Q: What is the target, and where does the binder sit?

A: It is an HTH cro/C1-type domain-containing protein from Eubacteriales. The binder, a nanobody, covers a patch of helices and adjoining loops. Every structure and binding outcome here comes from computation, not measurement.

Q: Here is the target: MERFGVKLRQLREDKGLTQQEFASLLDMNRATISHYESNLSYPCADVLVKMANFFHVSVDQLLGRSGISVDVFDGLTEEQIQSVQEIMRQYRDMNHRLSQYEHSHCES

And the starting nanobody: EVQLVESGGGLVQTGDSLRLSCAASGSISDAQQVAWFRQAPGKQRELVARVDIYGNIRYADFAKVRFTISRDTAKQTVYLQMSSLRPEDTAVYYCAVIKGGSVYWGQGTQVTVSS

Co-folded model of the target and the binder:
Amino acid sequence: MERFGVKLRQLREDKGLTQQEFASLLDMNRATISHYESNLSYPCADVLVKMANFFHVSVDQLLGRSGISVDVFDGLTEEQIQSVQEIMRQYRDMNHRLSQYEHSHCES
Amino acid sequence: EVQLVESGGGLVQTGDSLRLSCAASGSISDAQQVAWFRQAPGKQRELVARVDIYGNIRYADFAKVRFTISRDTAKQTVYLQMSSLRPEDTAVYYCAVIKGGSVYWGQGTQVTVSS
């Protein structure tokens, strides 16, 4: 519970927004945002989803829960984790480049 | 990353109209929201208007009748049409784009309304 208010404040501040600016962008009152960040009240599910969408995070991340409920690296050494993460980065880069190539290689 | 440059500000008289423009260096067609904010001297920056990707618009109470926000995604530009300007509208006007979970701000354009 205390993690939500801290997490919300961190997300807002990381985006360079005042409470007033953030509230305005979500069509909410600044006081309501202040209460959430101070853990004086908690948002309903629809507001949680609105916030998660705004920040491009999951509701679990917003609530301060693990973003992945399953530890996909369970049983791996630190060296193995680093290797897997680098391979994933390389595949993501390759997929991005392929998408750009397909776009530019349009049939006339 | 999106860079924003506002223009169209200046010194005008009560009752005049102005059109502010905000040119984006990148695509804003997938922006979650585009918005105008303003900051008068000694005050916090406040929302003037915003429009989301679906075209839903919200105006601050002071702007509902007199101001119109629009976007031209083909030109990567956001507009604020201001009419019936009053001295209390004097402020630096900022364009904002909310995209990819990030907020991008312009440097602002000064609007001064003399009585």

Numbering each chain sequentially, how do they meet?

A: In the binder's CDR1, Q32 hydrogen-bonds to the target backbone at N53 and F54, and Q33 at L25. In CDR2, R50 and R58 reach target S24, L25 and D27. In CDR3, I98, G101 and V103 meet target K15, L17, L25 and F54. Framework F37, R45, L47 and W105 cover target E21, S24 and L25. This is our initial working design.

Q: Is the binder mutation A35->L deleterious to binding?

A: Yes, it is predicted to be highly deleterious. A35 in CDR1 just grazes target L25, and with leucine the binder cannot be placed reliably. There may be little room here.

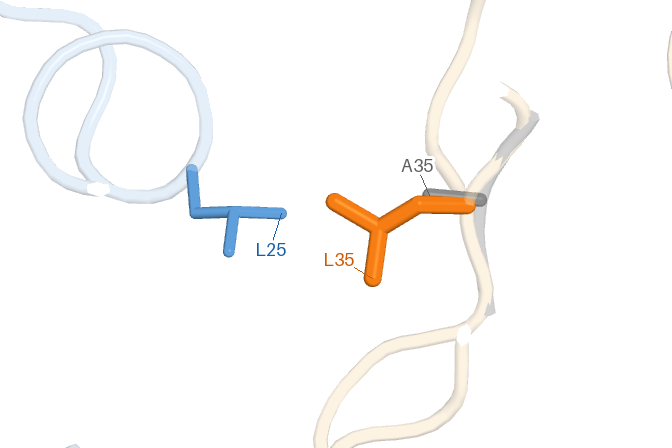
A35->L beside target L25, with the old side chain gray, the new orange and target residues blue. Throughout, dashed lines are the polar contacts of just the one model drawn; the discussion ignores those that don't recur across predictions.

Q: Compared with the working design, does G100->K/V103->T improve binding?

A: No, predicted binding declines sharply. In CDR3, G100 skims target H56 and V103 rests against target L17; the mutant has no dependable pose. Either losing glycine's flexibility or putting a hydroxyl beside leucine could be responsible.

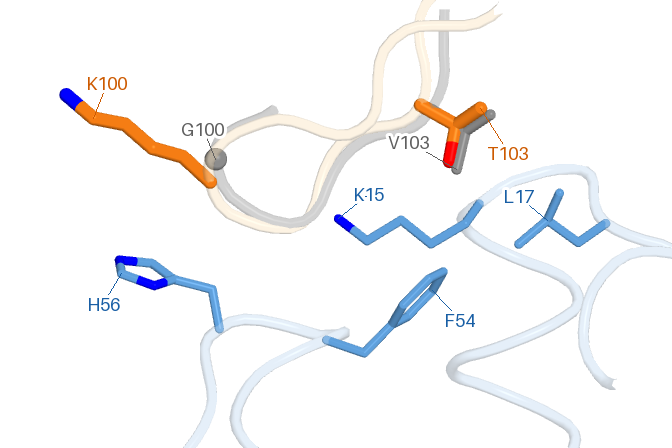
G100->K/V103->T with target K15, L17, F54 and H56.

Q: Is it correct that S102->Y outperforms the working design?

A: No, it underperforms in the prediction. Serine and tyrosine at this CDR3 position both only brush target K15, so the contacts leave the decline unexplained.

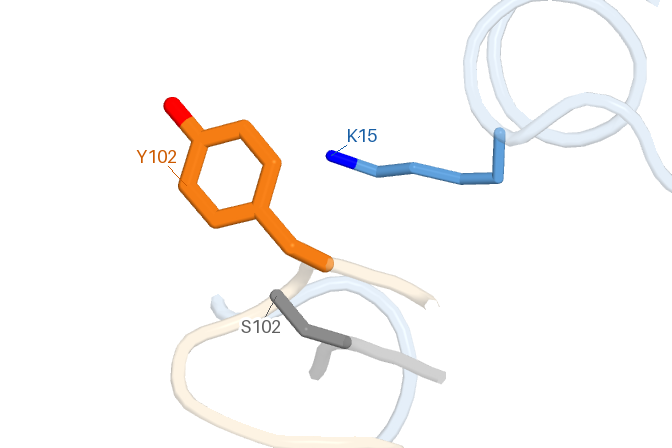
S102->Y near target K15.

Q: Any binding penalty from Q32->R/G101->R?

A: Yes, a large predicted penalty. Binder R32 keeps the bonds to the target backbone and adds contact with target F54. Binder R101 keeps glycine's backbone hydrogen bond to target K15 and leans on target H56. More contact need not mean a better fit, though neither mutation can be singled out.

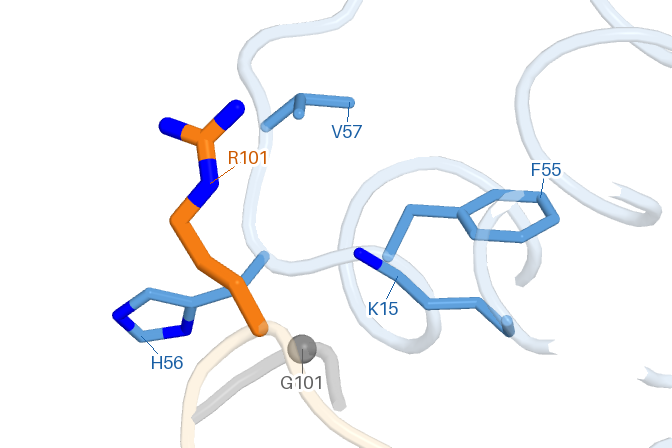
G101->R with target K15, F55, H56 and V57.

Q: Does A35->I/G100->F hold onto the target as well as before?

A: No, it is expected to hold on far less well. The small original residues lightly touch target L25 and H56, whereas the mutant finds no convincing placement. Hydrophobic bulk at either position may crowd the interface.

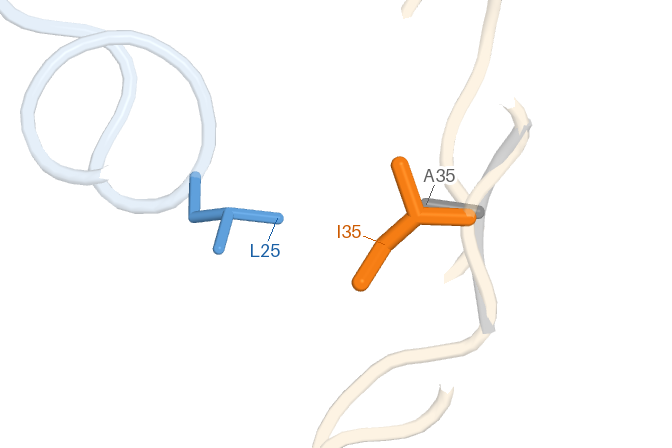
A35->I beside target L25.

Q: Is G100->N/G101->N deleterious?

A: Yes, severely so in the prediction. The binder's glycines lie by target H56 and K15, and without them no reliable complex emerges. Glycine permits unusual backbone angles, which this CDR3 loop may need.

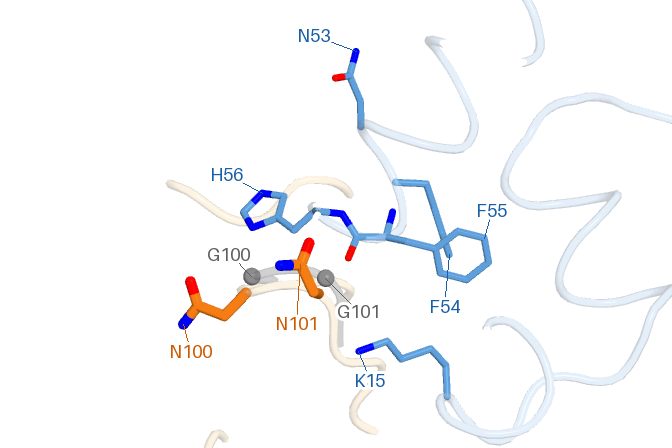
G100->N/G101->N with target K15, F54 and H56.

Q: Does S29->F improve on the working design?

A: No, predicted binding is on a par. Neither residue at this CDR1 position makes lasting contact with the target, so the ring apparently has nothing to offer. The working design remains the starting sequence.

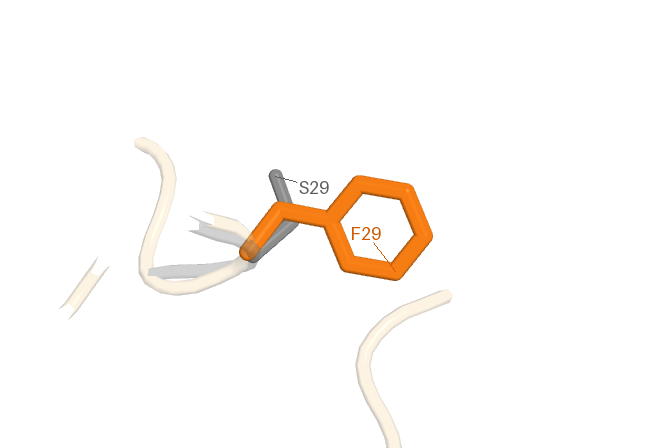
S29->F, with no target residue close enough to draw.

Q: Would you say R50->K outperforms the working design?

A: Yes, it is predicted to bind better. Binder R50 hydrogen-bonds to the backbone of target S24 and lies against L25. Lysine bonds to both backbones and forms a salt bridge with target D27, so its shorter side chain seems to place the charge better. This mutant becomes the working design.

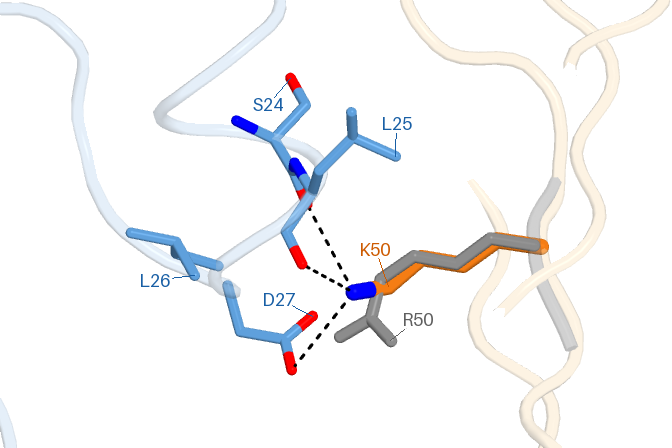
R50->K with target S24, L25, L26 and D27.

Q: Any penalty from R58->K?

A: None is predicted, and no bonus either. Lysine loses arginine's packing against target D27 but keeps the salt bridge, suggesting that charge is what counts. The working design retains R58.

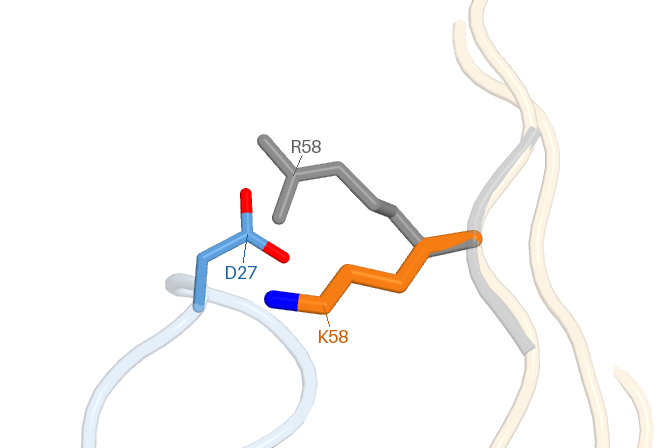
R58->K beside target D27.

Q: Does K50->E/R58->K still hold on as well?

A: No, its modelled hold is much weaker. Binder K58 still pairs with target D27, but E50 loses the salt bridge and backbone bonds, hardly reaching target S24 and L25. Since R58->K alone is neutral, the likely cause is glutamate, which would repel that aspartate.

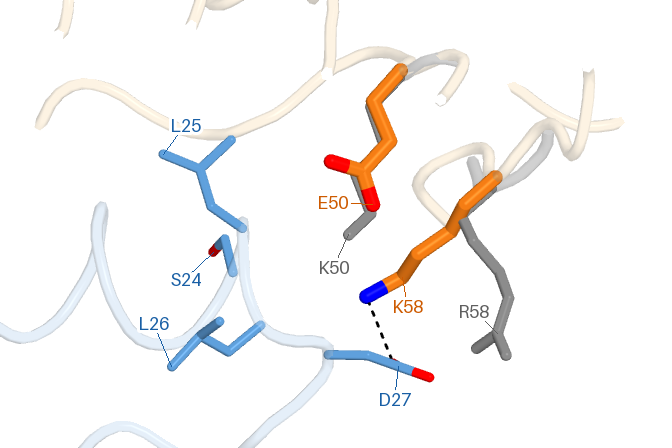
K50->E/R58->K with target S24, L25 and D27.

Q: Is G101->N deleterious by itself?

A: Yes, the prediction is that it weakens binding. Asparagine preserves the backbone bond to target K15 and adds contact with target H56, but binder Q32 loses its bond to target N53. A side chain here may shift how the neighboring loop sits.

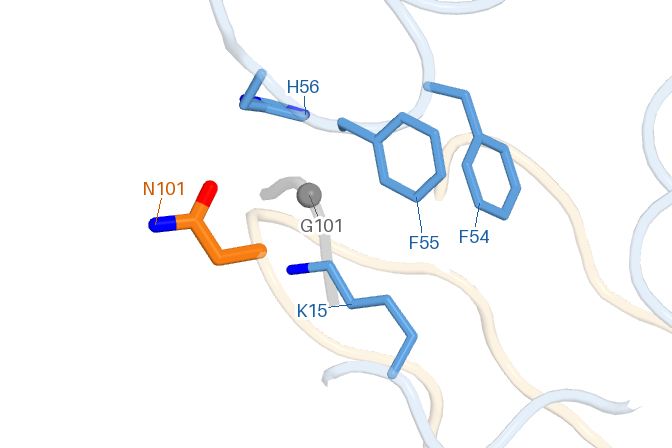
G101->N with target K15, F54, F55 and H56.

Q: Does G101->A bind better than the working design?

A: No, computed binding declines. Alanine likewise keeps the bond to target K15, meets H56 and costs binder Q32 its bond to target N53. Even a methyl group appears unwelcome.

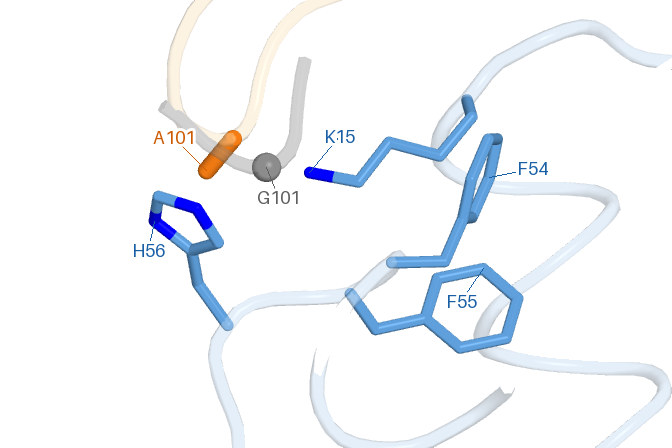
G101->A with target K15, F54, F55 and H56.

Q: Is it correct that Q33->Y/G101->S outperforms the working design?

A: No, it is predicted to fall far short. The bonds to target L25 and K15 survive, and the tyrosine adds contact with target F54. Binder K50 and V103 also settle against target L25 and K15, respectively. These gains do not explain the drop, and the tyrosine's own effect is unknown.

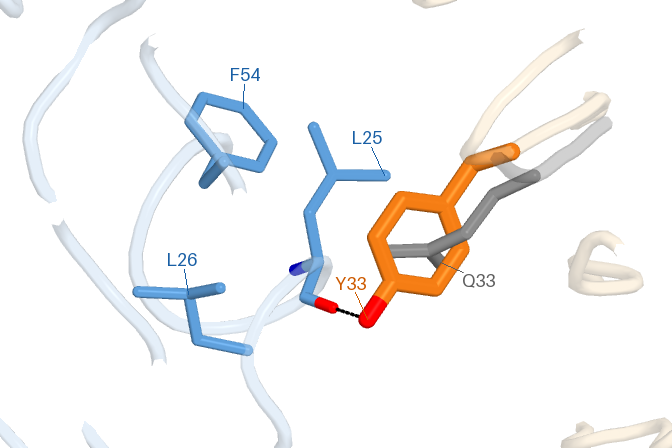
Q33->Y with target L25, L26 and F54.

Q: Any penalty from G100->E/G101->F?

A: Yes, a heavy one in the prediction. In the working design, the backbone of G100 hydrogen-bonds to target H56; glutamate makes no lasting contact. Binder F101 keeps the bond to target K15 and presses on H56, while binder Q32 lets go of target N53. Both mutations may distort the loop.

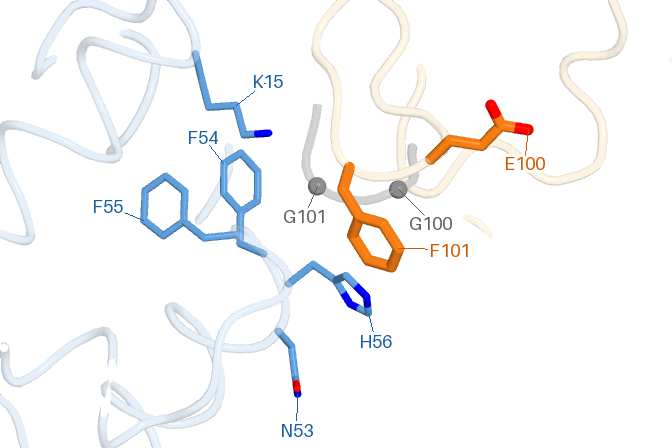
G100->E/G101->F with target K15, N53 and H56.

Q: Does K50->R/G101->A hold on as well as before?

A: No, it is expected to hold on much less well, and no trustworthy pose emerges. It removes the lysine that pairs with target D27 and the glycine beside target K15. Each change is unfavorable separately, and their costs seem to compound.

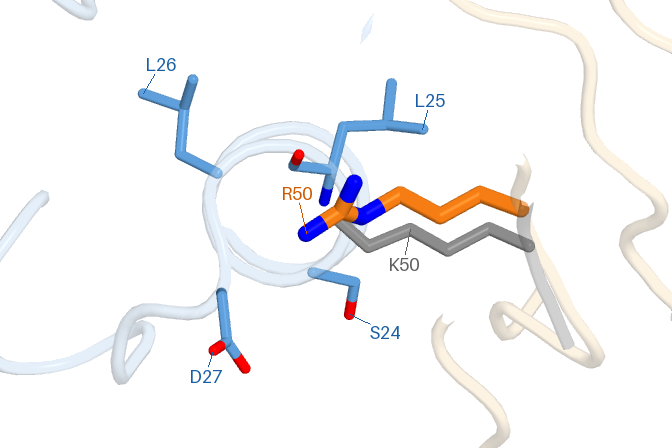
K50->R with target S24, L25, L26 and D27.

Q: Is G101->N/S102->T deleterious?

A: Yes, strongly so by prediction. Asparagine again keeps the bond to target K15 and meets H56, while threonine, like serine, only grazes that lysine. The contacts do not show why this fares worse than G101->N alone; a branched neighbor might stiffen the loop further.

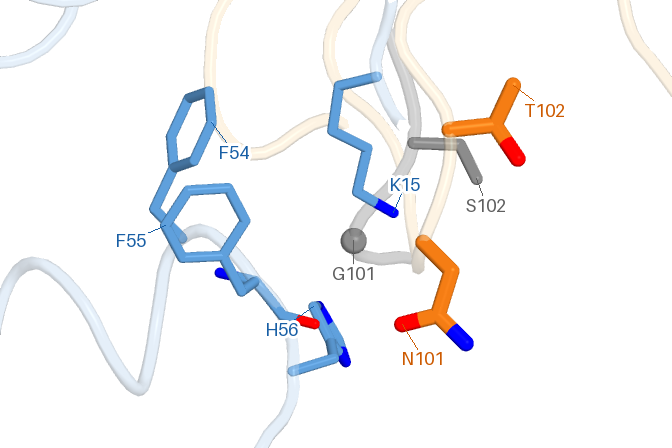
G101->N/S102->T with target K15, F54, F55 and H56.

Q: Compared with the working design, does R58->K/I98->H improve binding?

A: Yes, predicted binding improves. Binder I98 lies against target L25 and F54; histidine gives up L25 but stays against F54 and hydrogen-bonds to its backbone. Binder K58 keeps the salt bridge to target D27. Elsewhere in the binder, Q33 gains packing against target L25, S102 gains a hydrogen bond to target K15, and K50 loses its bond to target S24. As R58->K alone is neutral, histidine probably drives the gain, its ring able both to pack and to bond. Both mutations enter the working design.

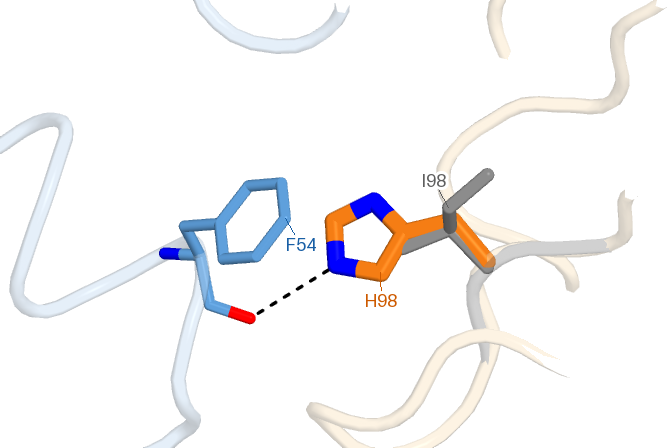
I98->H beside target F54.

Q: Would you say G101->S/S102->G outperforms that working design?

A: No, it is predicted to underperform. Binder S101 keeps the backbone bond to target K15 and touches H56, but G102 loses serine's bond to that lysine, and binder Q32 loses target N53. New contacts from binder F37 and K50 to target S24, and from binder G100 to target H56, apparently do not compensate.

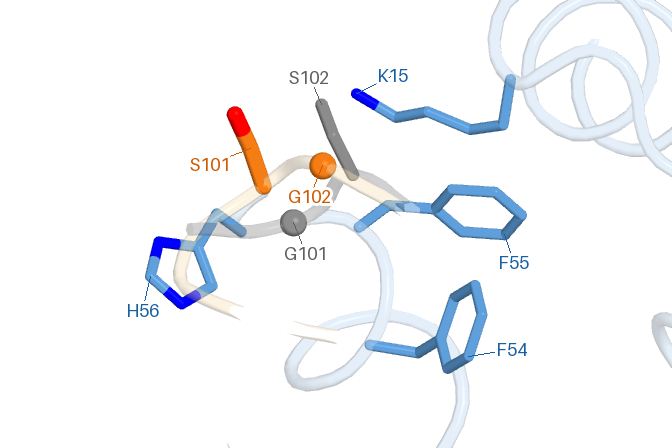
G101->S/S102->G with target K15, F54, F55 and H56.

Q: Which design is best overall?

A: The one carrying R50->K/R58->K/I98->H. It is predicted to bind far better than the start, with a confidently modelled interface.

Its sequence is: EVQLVESGGGLVQTGDSLRLSCAASGSISDAQQVAWFRQAPGKQRELVAKVDIYGNIKYADFAKVRFTISRDTAKQTVYLQMSSLRPEDTAVYYCAVHKGGSVYWGQGTQVTVSS

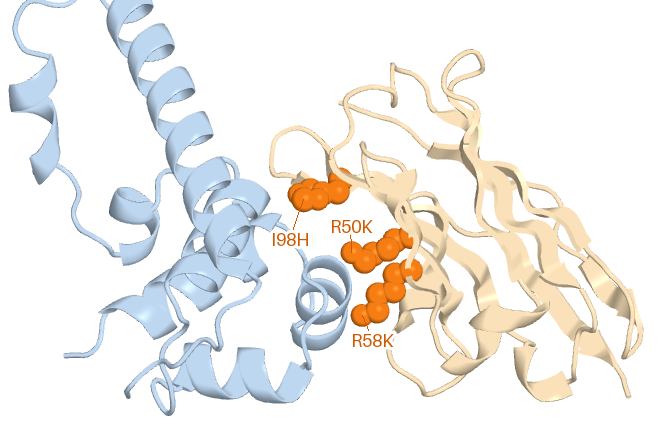
The final complex, with the target pale blue, the binder pale orange and side chains that differ from the start as orange spheres.

Q: What does this target want from a binder?

A: The predictions favor positive charge facing target D27: lysine at binder position 50, and lysine or arginine at 58. They also favor hydrogen bonds to the target backbone, from binder Q32 to N53, from binder Q33 and K50 to L25, and from binder H98 to F54, against which its ring also rests.

Binder F37, L47, V103 and W105 provide hydrophobic cover over target L17, E21, S24 and L25, and binder R45 pairs with target E21, though none of these is varied alone. The backbone of binder G101, together with S102, engages target K15.

The predictions argue against a negative charge at binder position 50, bulk at 35 and, most consistently, any replacement of G101. Keeping G100 also looks prudent, although it only ever changes alongside another mutation.